User: The target is a PqqD family protein from Mycoplasmatota, possibly one domain of it: MKIKSDYVIKSIGEDIVVVPVKDEAVRFNGIISLNKTGQFLFKTLQNYDLEEGDLLKIVLDTYDVDEARAKKDIHTFIKKCQKHGLFN

The starting nanobody, numbered sequentially along its chain, is: QVQLVESGGGLVRTGGSLRLSCAASGSISSSNIMKWYRQAPGLQREWIATISPGGRVRYASSVEGRFTGSRENEETVYLYLNNLEPEDTAVYYCEVIIIRIMRGYWGQGTQVTVSS

The predicted pose of the binder on its target:
């Protein structure tokens, strides 16, 4: 999995949102907001092609969170990205 | 600071094999990506393999089927070079990317020379 370079994250007030750039803006419909973990996963997958198991390892290594919570957050994030066509 | 040391390079005949190692000599007890590159004289550095935190390996098409990467642990990876040809002659480098801080560190390289 890798996120297209056609998207960036921006701060709008206290919210972090994913916005399309240039040509992708014509096709993109909707706004995606991210929490702190989602922002980290977005930046990570924009730079590196990783699988769900890699992301779990990274999240558990980076945050003080239990495995069940990390798996759920990662699944939710991946489904959101798939729904909005963010993956290459 | 993270220091990487490549080893296992040397002179080998066409058709021969080598095992390269990349070992970190610092605290990198966090999830990382290890990449292998090579650079022949007068050419650009070429990406050849990426080893994920979980040990999944992706290869450049130029070496797929002949080279095999593996991960021993968070500090050490290998690259097995098989069926070597003279065009594989290069300095081989590893890079570690520590994902939590999104920083990369390079080794100094190990020379591989393939003779006819």
């Amino acid at each position: 999995m890798k996120i297209k370079s056609d998207y960036v994250i921006k701060s709008i007030g206290e919210d972090i949102v994913v916005v399309p750039v240039k040509d992708e803006a014509v096709r993109f419909n909707g706004i995606i907001s991210l929490n702190k973990t989602g922002q980290f996963l977005f930046k990570t997958l924009q730079n590196y092609d990783l699988e769900e198991g890699d992301l779990l390892k990274i999240v558990l290594d980076t945050y003080d969170v239990d495995e069940a919570r990390a798996k759920k957050d990662i699944h939710t994030f991946i489904k959101k990205c798939q729904k909005h066509g963010l993956f290459n | 600071q993270v220091q990487l040391v490549e080893s296992g390079g040397g002179l080998v005949r066409t058709g021969g094999s080598l095992r390269l190692s990349c070992a970190a000599s610092g605290s990198i007890s966090s999830s990382n990506i290890m990449k292998w590159y090579r650079q022949a004289p007068g050419l650009q550095r070429e990406w050849i393999a990426t080893i994920s935190p979980g040990g999944r390996v992706r290869y450049a098409s130029s070496v797929e089927g002949r080279f095999t990467g593996s991960r021993e642990n968070e500090e050490t990876v290998y690259l097995y070079l098989n069926n070597l040809e003279p065009e594989d002659t290069a300095v081989y480098y590893c890079e570690v990317i520590i994902i939590r801080i999104m920083r990369g560190y390079w080794g100094q390289g190990t020379q591989v020379t393939v003779s006819s």

Where do they meet?

Model: The target site combines helical residues, including Phe40, Lys43, Thr44, Asp54, Lys57, Ile58, Asp61 and Thr62, with the loop from Tyr48 to Glu51. All three nanobody CDRs reach it. Structures and changes in binding are computed predictions, unconfirmed by measurement.

User: What does S52K/I99V do to the nanobody?

Model: Predicted binding is improved, making this the parent sequence. In CDR2, Ser52 hydrogen-bonds to target Asp54; the longer, positive Lys52 rests against Asp54, hydrogen-bonds to Asp49's backbone and forms a salt bridge with Glu51. In CDR3, Val99 keeps isoleucine's contact with target Ile58 and adds Tyr48. Either substitution could be responsible.

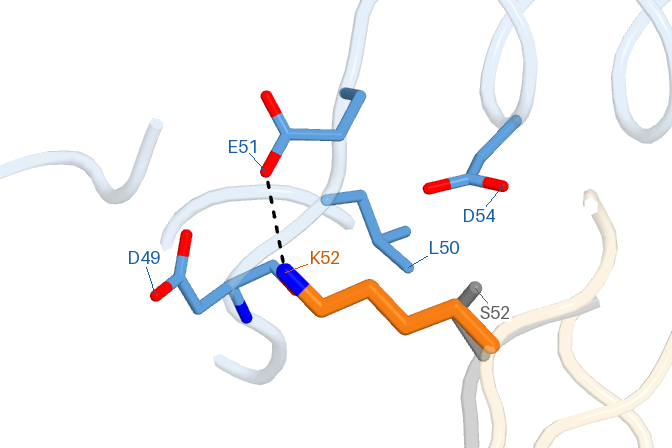
S52K near target Asp49, Glu51 and Asp54, with the old side chain gray, the new orange and target residues blue. Dashes in these pictures mark polar contacts in a single prediction; the text counts only contacts that most of the models share.

User: And I33R/R58Y?

Model: It ranks far worse, with no reliable binding pose. CDR1's Ile33 lies against target Tyr48 and Leu50, a hydrophobic patch that probably suits arginine poorly. Binder Arg58, in CDR2, has no steady contact to lose in this parent.

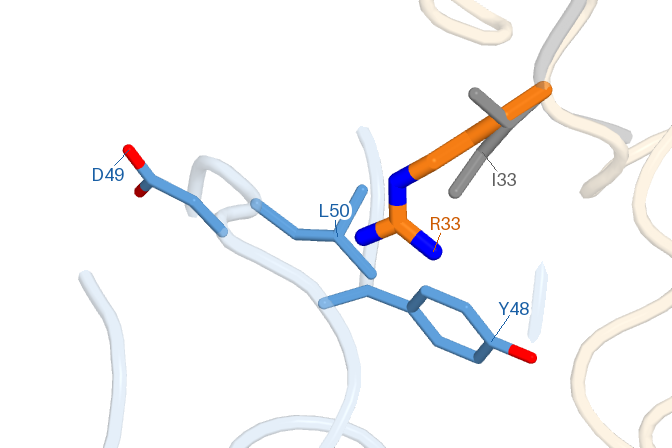
I33R overlaid on the parent's pose, near target Tyr48 and Leu50.

User: What about S29L/I33L/R100N?

Model: Predicted binding is much weaker, and the pose is uncertain. CDR1's Ser29 only grazes target Asp61, while CDR3's Arg100 rests on Thr62. Leucine keeps position 33 hydrophobic, so shape may matter there, unless the other substitutions are responsible.

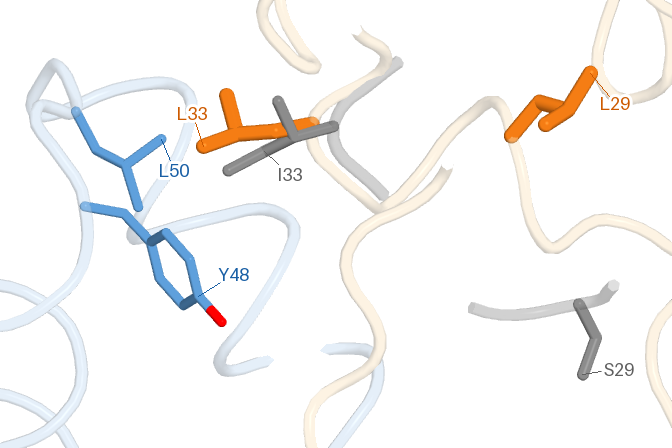
I33L and S29L overlaid on the parent's pose, with target Tyr48 and Leu50.

User: How does S31Y/K52I fare?

Model: It ranks far worse and cannot be placed confidently. CDR1's Ser31 hydrogen-bonds to target Asp61 and Lys57's backbone, where tyrosine may be too bulky. Ile52 also lacks lysine's charge for pairing with target Glu51.

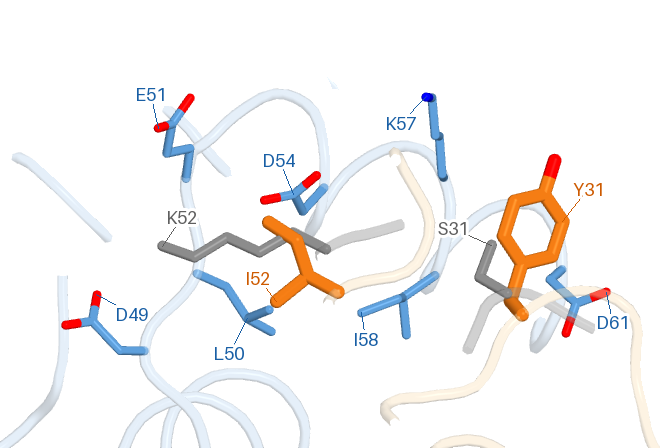
S31Y and K52I near target Glu51, Asp54, Lys57 and Asp61.

User: And S29N/S31E/M102Q?

Model: Predicted binding is essentially unchanged, so the parent stays. Asn29 still grazes target Asp61. Glu31 loses serine's side-chain hydrogen bonding but lies along target Lys57, Ile58 and Asp61. In CDR3, Gln102 trades methionine's packing against target Lys43 and Thr44 for a hydrogen bond to Thr44. Gains and losses may cancel.

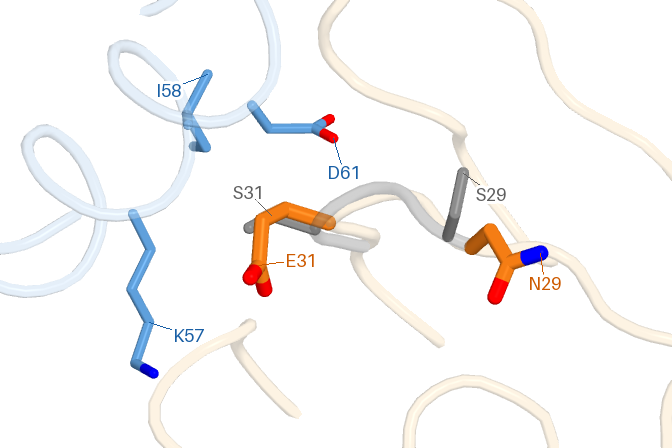
S31E and S29N near target Lys57, Ile58 and Asp61.

User: What happens with S31F/M102W?

Model: This variant is expected to reduce affinity sharply, and no dependable pose emerges. Phe31 lacks serine's hydrogen-bonding hydroxyl, and tryptophan may crowd the space Met102 occupies beside target Lys43 and Thr44.

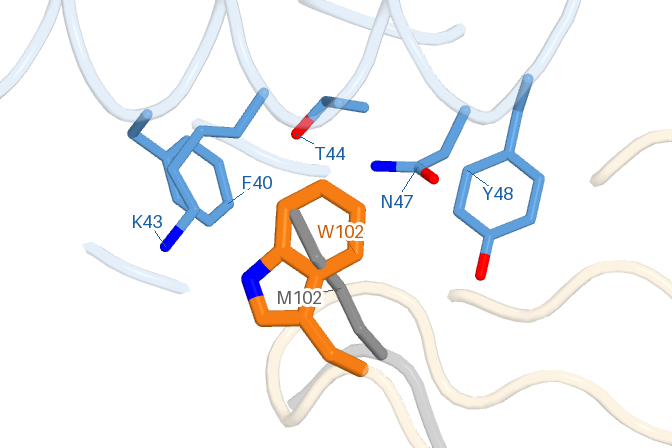
M102W near target Phe40, Lys43, Thr44 and Tyr48.

User: And P53Y/V99L?

Model: It ranks far worse, without a trustworthy pose. CDR2's compact Pro53 sits against target Asp54 and Lys57, so tyrosine may clash or alter the loop. Leucine also enlarges binder position 99 beside target Tyr48 and Ile58.

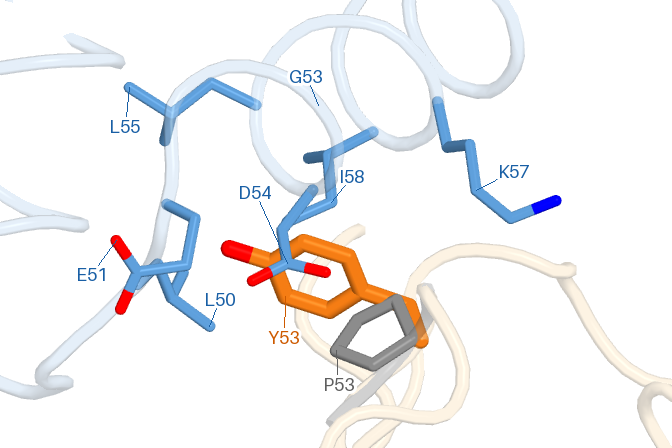
P53Y overlaid on the parent's pose, near target Asp54 and Lys57.

User: What about P53R/R58S?

Model: Predicted binding is greatly reduced, with the pose unresolved. Binder Arg58 has no steady contact here, making proline's replacement the likelier cause: arginine adds bulk and positive charge beside target Lys57.

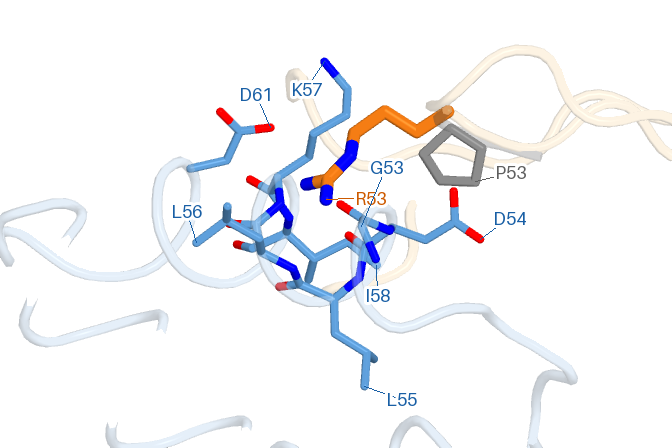
P53R overlaid on the parent's pose, near target Asp54 and Lys57.

User: How about S29P/I97P/V99I?

Model: It ranks far worse and has no convincing pose. CDR3's Ile97 lies against target Tyr48. Ile99 merely restores the starting residue, so the prolines, which restrict the backbone and remove its hydrogen-bond donors, seem likelier causes.

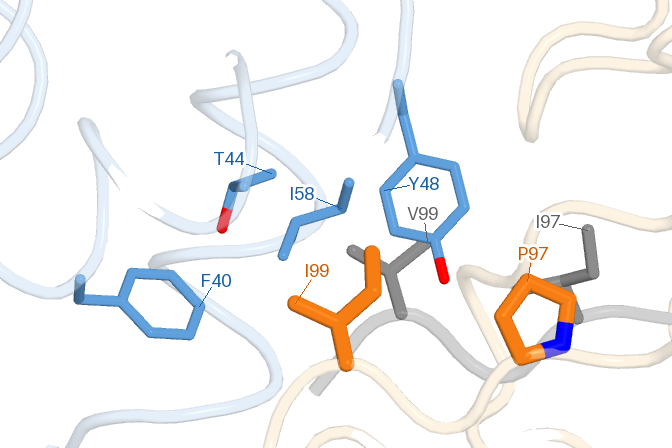
V99I and I97P near target Thr44, Tyr48 and Ile58.

User: And R56S/R100D?

Model: Predicted binding is much weaker. CDR2's Arg56 only brushes target Glu51, and serine makes no steady contact. Asp100 gives up arginine's packing against target Thr62 and puts negative charge near Asp61, probably causing repulsion.

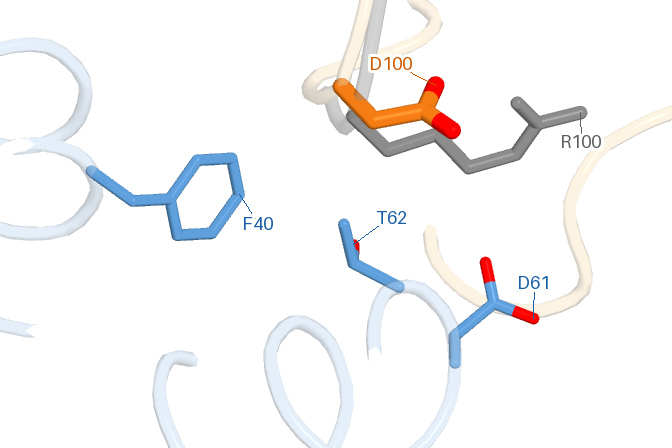
R100D near target Asp61 and Thr62.

User: What does G54Q/G104S do?

Model: It is expected to enhance affinity and becomes the parent sequence. CDR2's Gln54 keeps glycine's backbone hydrogen bond to target Asp54 and adds packing against Gly53 and Asp54. Binder Ser30 and Ser31 also gain contacts with target Asp61. CDR3's position 104 makes no steady contact either way, so glutamine is the likelier contributor.

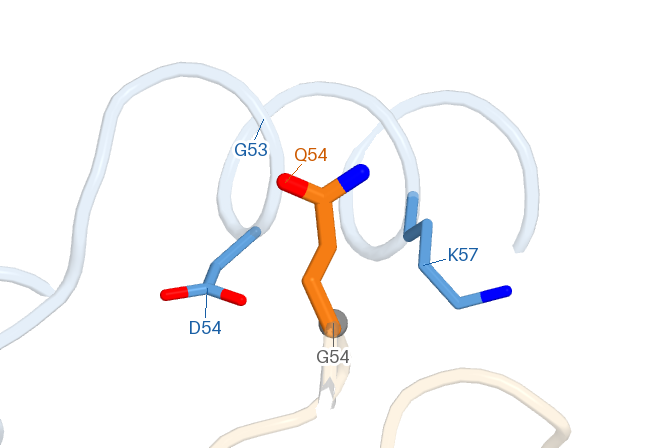
G54Q near target Gly53, Asp54 and Lys57.

User: And S29N/Q54H?

Model: This ranks worse. His54 keeps glutamine's contacts, but Asn29 loses the hydrogen bond Ser29 now makes to target Asp61, and binder Ser30 and Ser31 lose contacts there too. A looser CDR1 may explain it, although Asn29 appears in the earlier neutral variant.

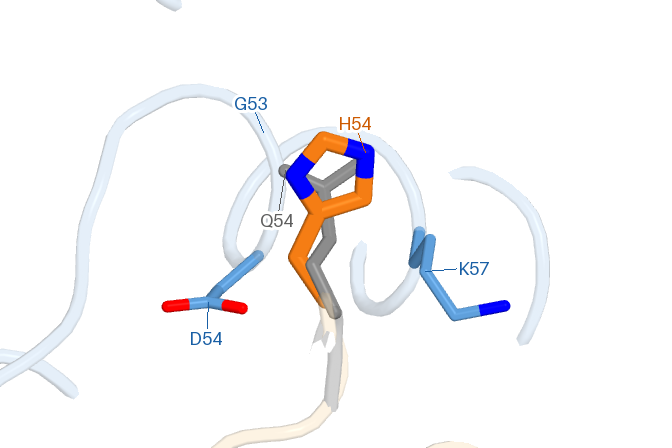
Q54H near target Gly53, Asp54 and Lys57.

User: What about N32A/R58K/M102F?

Model: Predicted binding is stronger, giving a new parent sequence. Met102 by now touches only target Lys43, whereas Phe102's ring spreads across Phe40, Lys43, Thr44 and Tyr48, a plausible source of the gain. Binder Lys58 keeps the salt bridge arginine makes with target Asp49 in the preceding parent. CDR1's position 32 has no steady contact before or after.

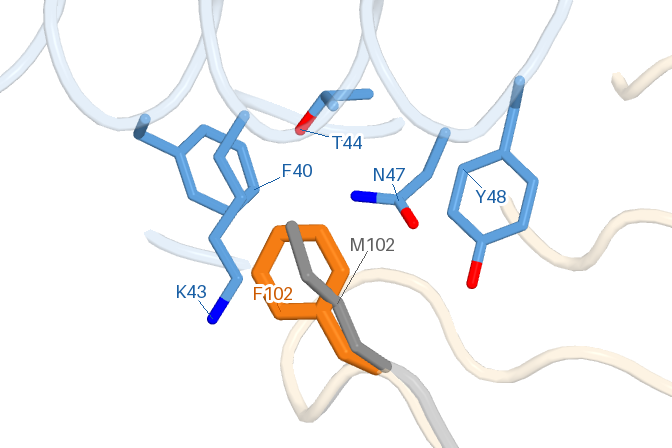
M102F near target Phe40, Lys43, Thr44 and Tyr48.

User: And S30L/S31T/I97T?

Model: Predicted binding is reduced. Leu30, like serine, just skims target Lys57, Thr31 keeps serine's contacts, and Thr97 still meets Tyr48. These contacts explain little, though threonine offers that ring less hydrophobic surface than isoleucine.

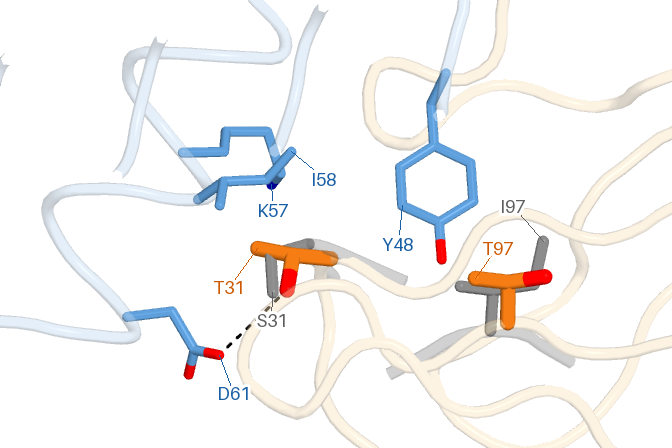
S31T and I97T near target Tyr48, Lys57, Ile58 and Asp61.

User: How does S30Y/I33D do?

Model: It ranks far worse, with no credible pose. Binder Ser30 is peripheral, while Asp33 would bring charge to the hydrophobic patch of target Tyr48 and Leu50, probably the greater cost.

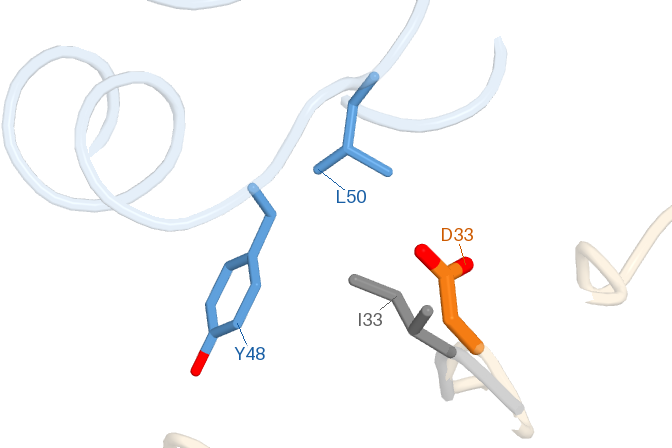
I33D overlaid on the parent's pose, near target Tyr48 and Leu50.

User: And S31N/R100W/F102L?

Model: Predicted binding is far weaker, and the placement is unreliable. Tryptophan cannot keep Arg100's present salt bridge with target Asp61, leucine lacks Phe102's broad ring, and asparagine may disturb Ser31's hydrogen bond to Asp61. Their effects cannot be separated.

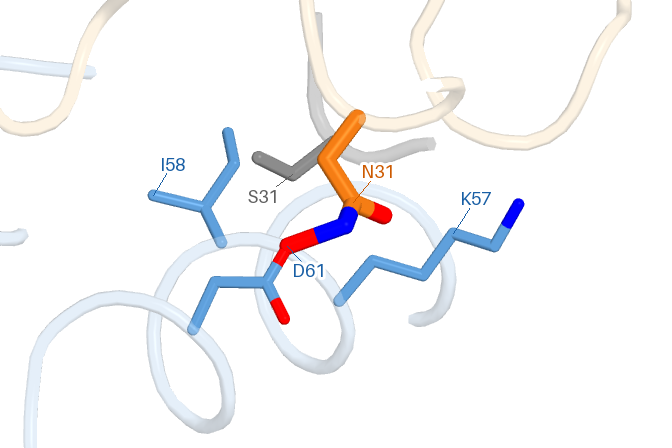
S31N near target Lys57, Ile58 and Asp61.

User: What about Q54S/V99L?

Model: It ranks worse. Ser54 adds a hydrogen bond to target Asp54 but loses glutamine's packing against Gly53, Asp54 and Lys57. Leu99 keeps valine's contacts, yet binder Lys52 loses its salt bridges to target Asp49 and Glu51, and Phe102 leaves Tyr48, suggesting a shifted fit.

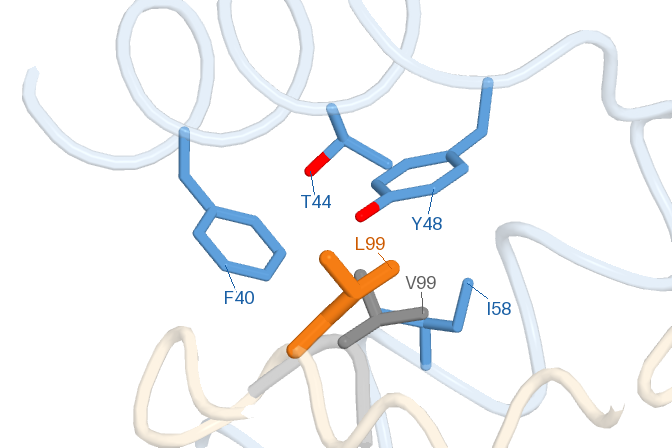
V99L near target Thr44, Tyr48 and Ile58.

User: And S29D/S30N/F102L?

Model: Affinity is expected to fall sharply, and the pose is doubtful. Asp29 replaces serine's hydrogen bond to target Asp61 with possible repulsion, Asn30 changes a marginal contact, and Leu102 removes the ring lying against target Phe40 and Tyr48.

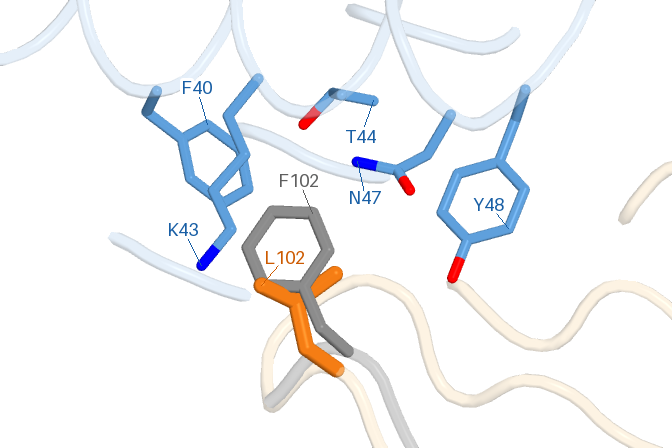
F102L overlaid on the parent's pose, near target Phe40, Lys43, Thr44 and Tyr48.

User: Which design ranks best overall?

Model: The one carrying N32A/S52K/G54Q/R58K/I99V/M102F/G104S, which ranks far better than the start and has a confidently predicted interface: QVQLVESGGGLVRTGGSLRLSCAASGSISSSAIMKWYRQAPGLQREWIATIKPQGRVKYASSVEGRFTGSRENEETVYLYLNNLEPEDTAVYYCEVIIVRIFRSYWGQGTQVTVSS

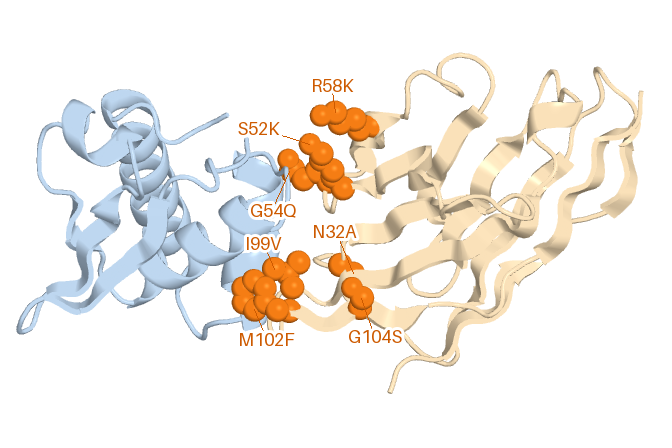
The final complex, with the target pale blue, the binder pale orange and changed side chains as orange spheres.

User: What does this target want from a binder?

Model: The predictions favor hydrophobic cover around target Tyr48, supplied by binder Ile33, Ile97, Val99 and Phe102, extending to target Phe40, Leu50 and Ile58. They favor positive side chains facing the acidic residues: binder Lys52 at target Asp49 and Glu51, Lys58 at Asp49, and Arg100 at Asp61. Binder Ser29 and Ser31 supply small hydrogen-bond donors to target Asp61, while Pro53 and Gln54 fit against target Asp54 and Lys57.

Variants rank poorly with charge at binder position 33, aromatics at 31, bulk at 53, proline at 97, leucine or tryptophan at 102, or aspartate at 29 or 100. Every variant combines substitutions, so these individual preferences remain inferences.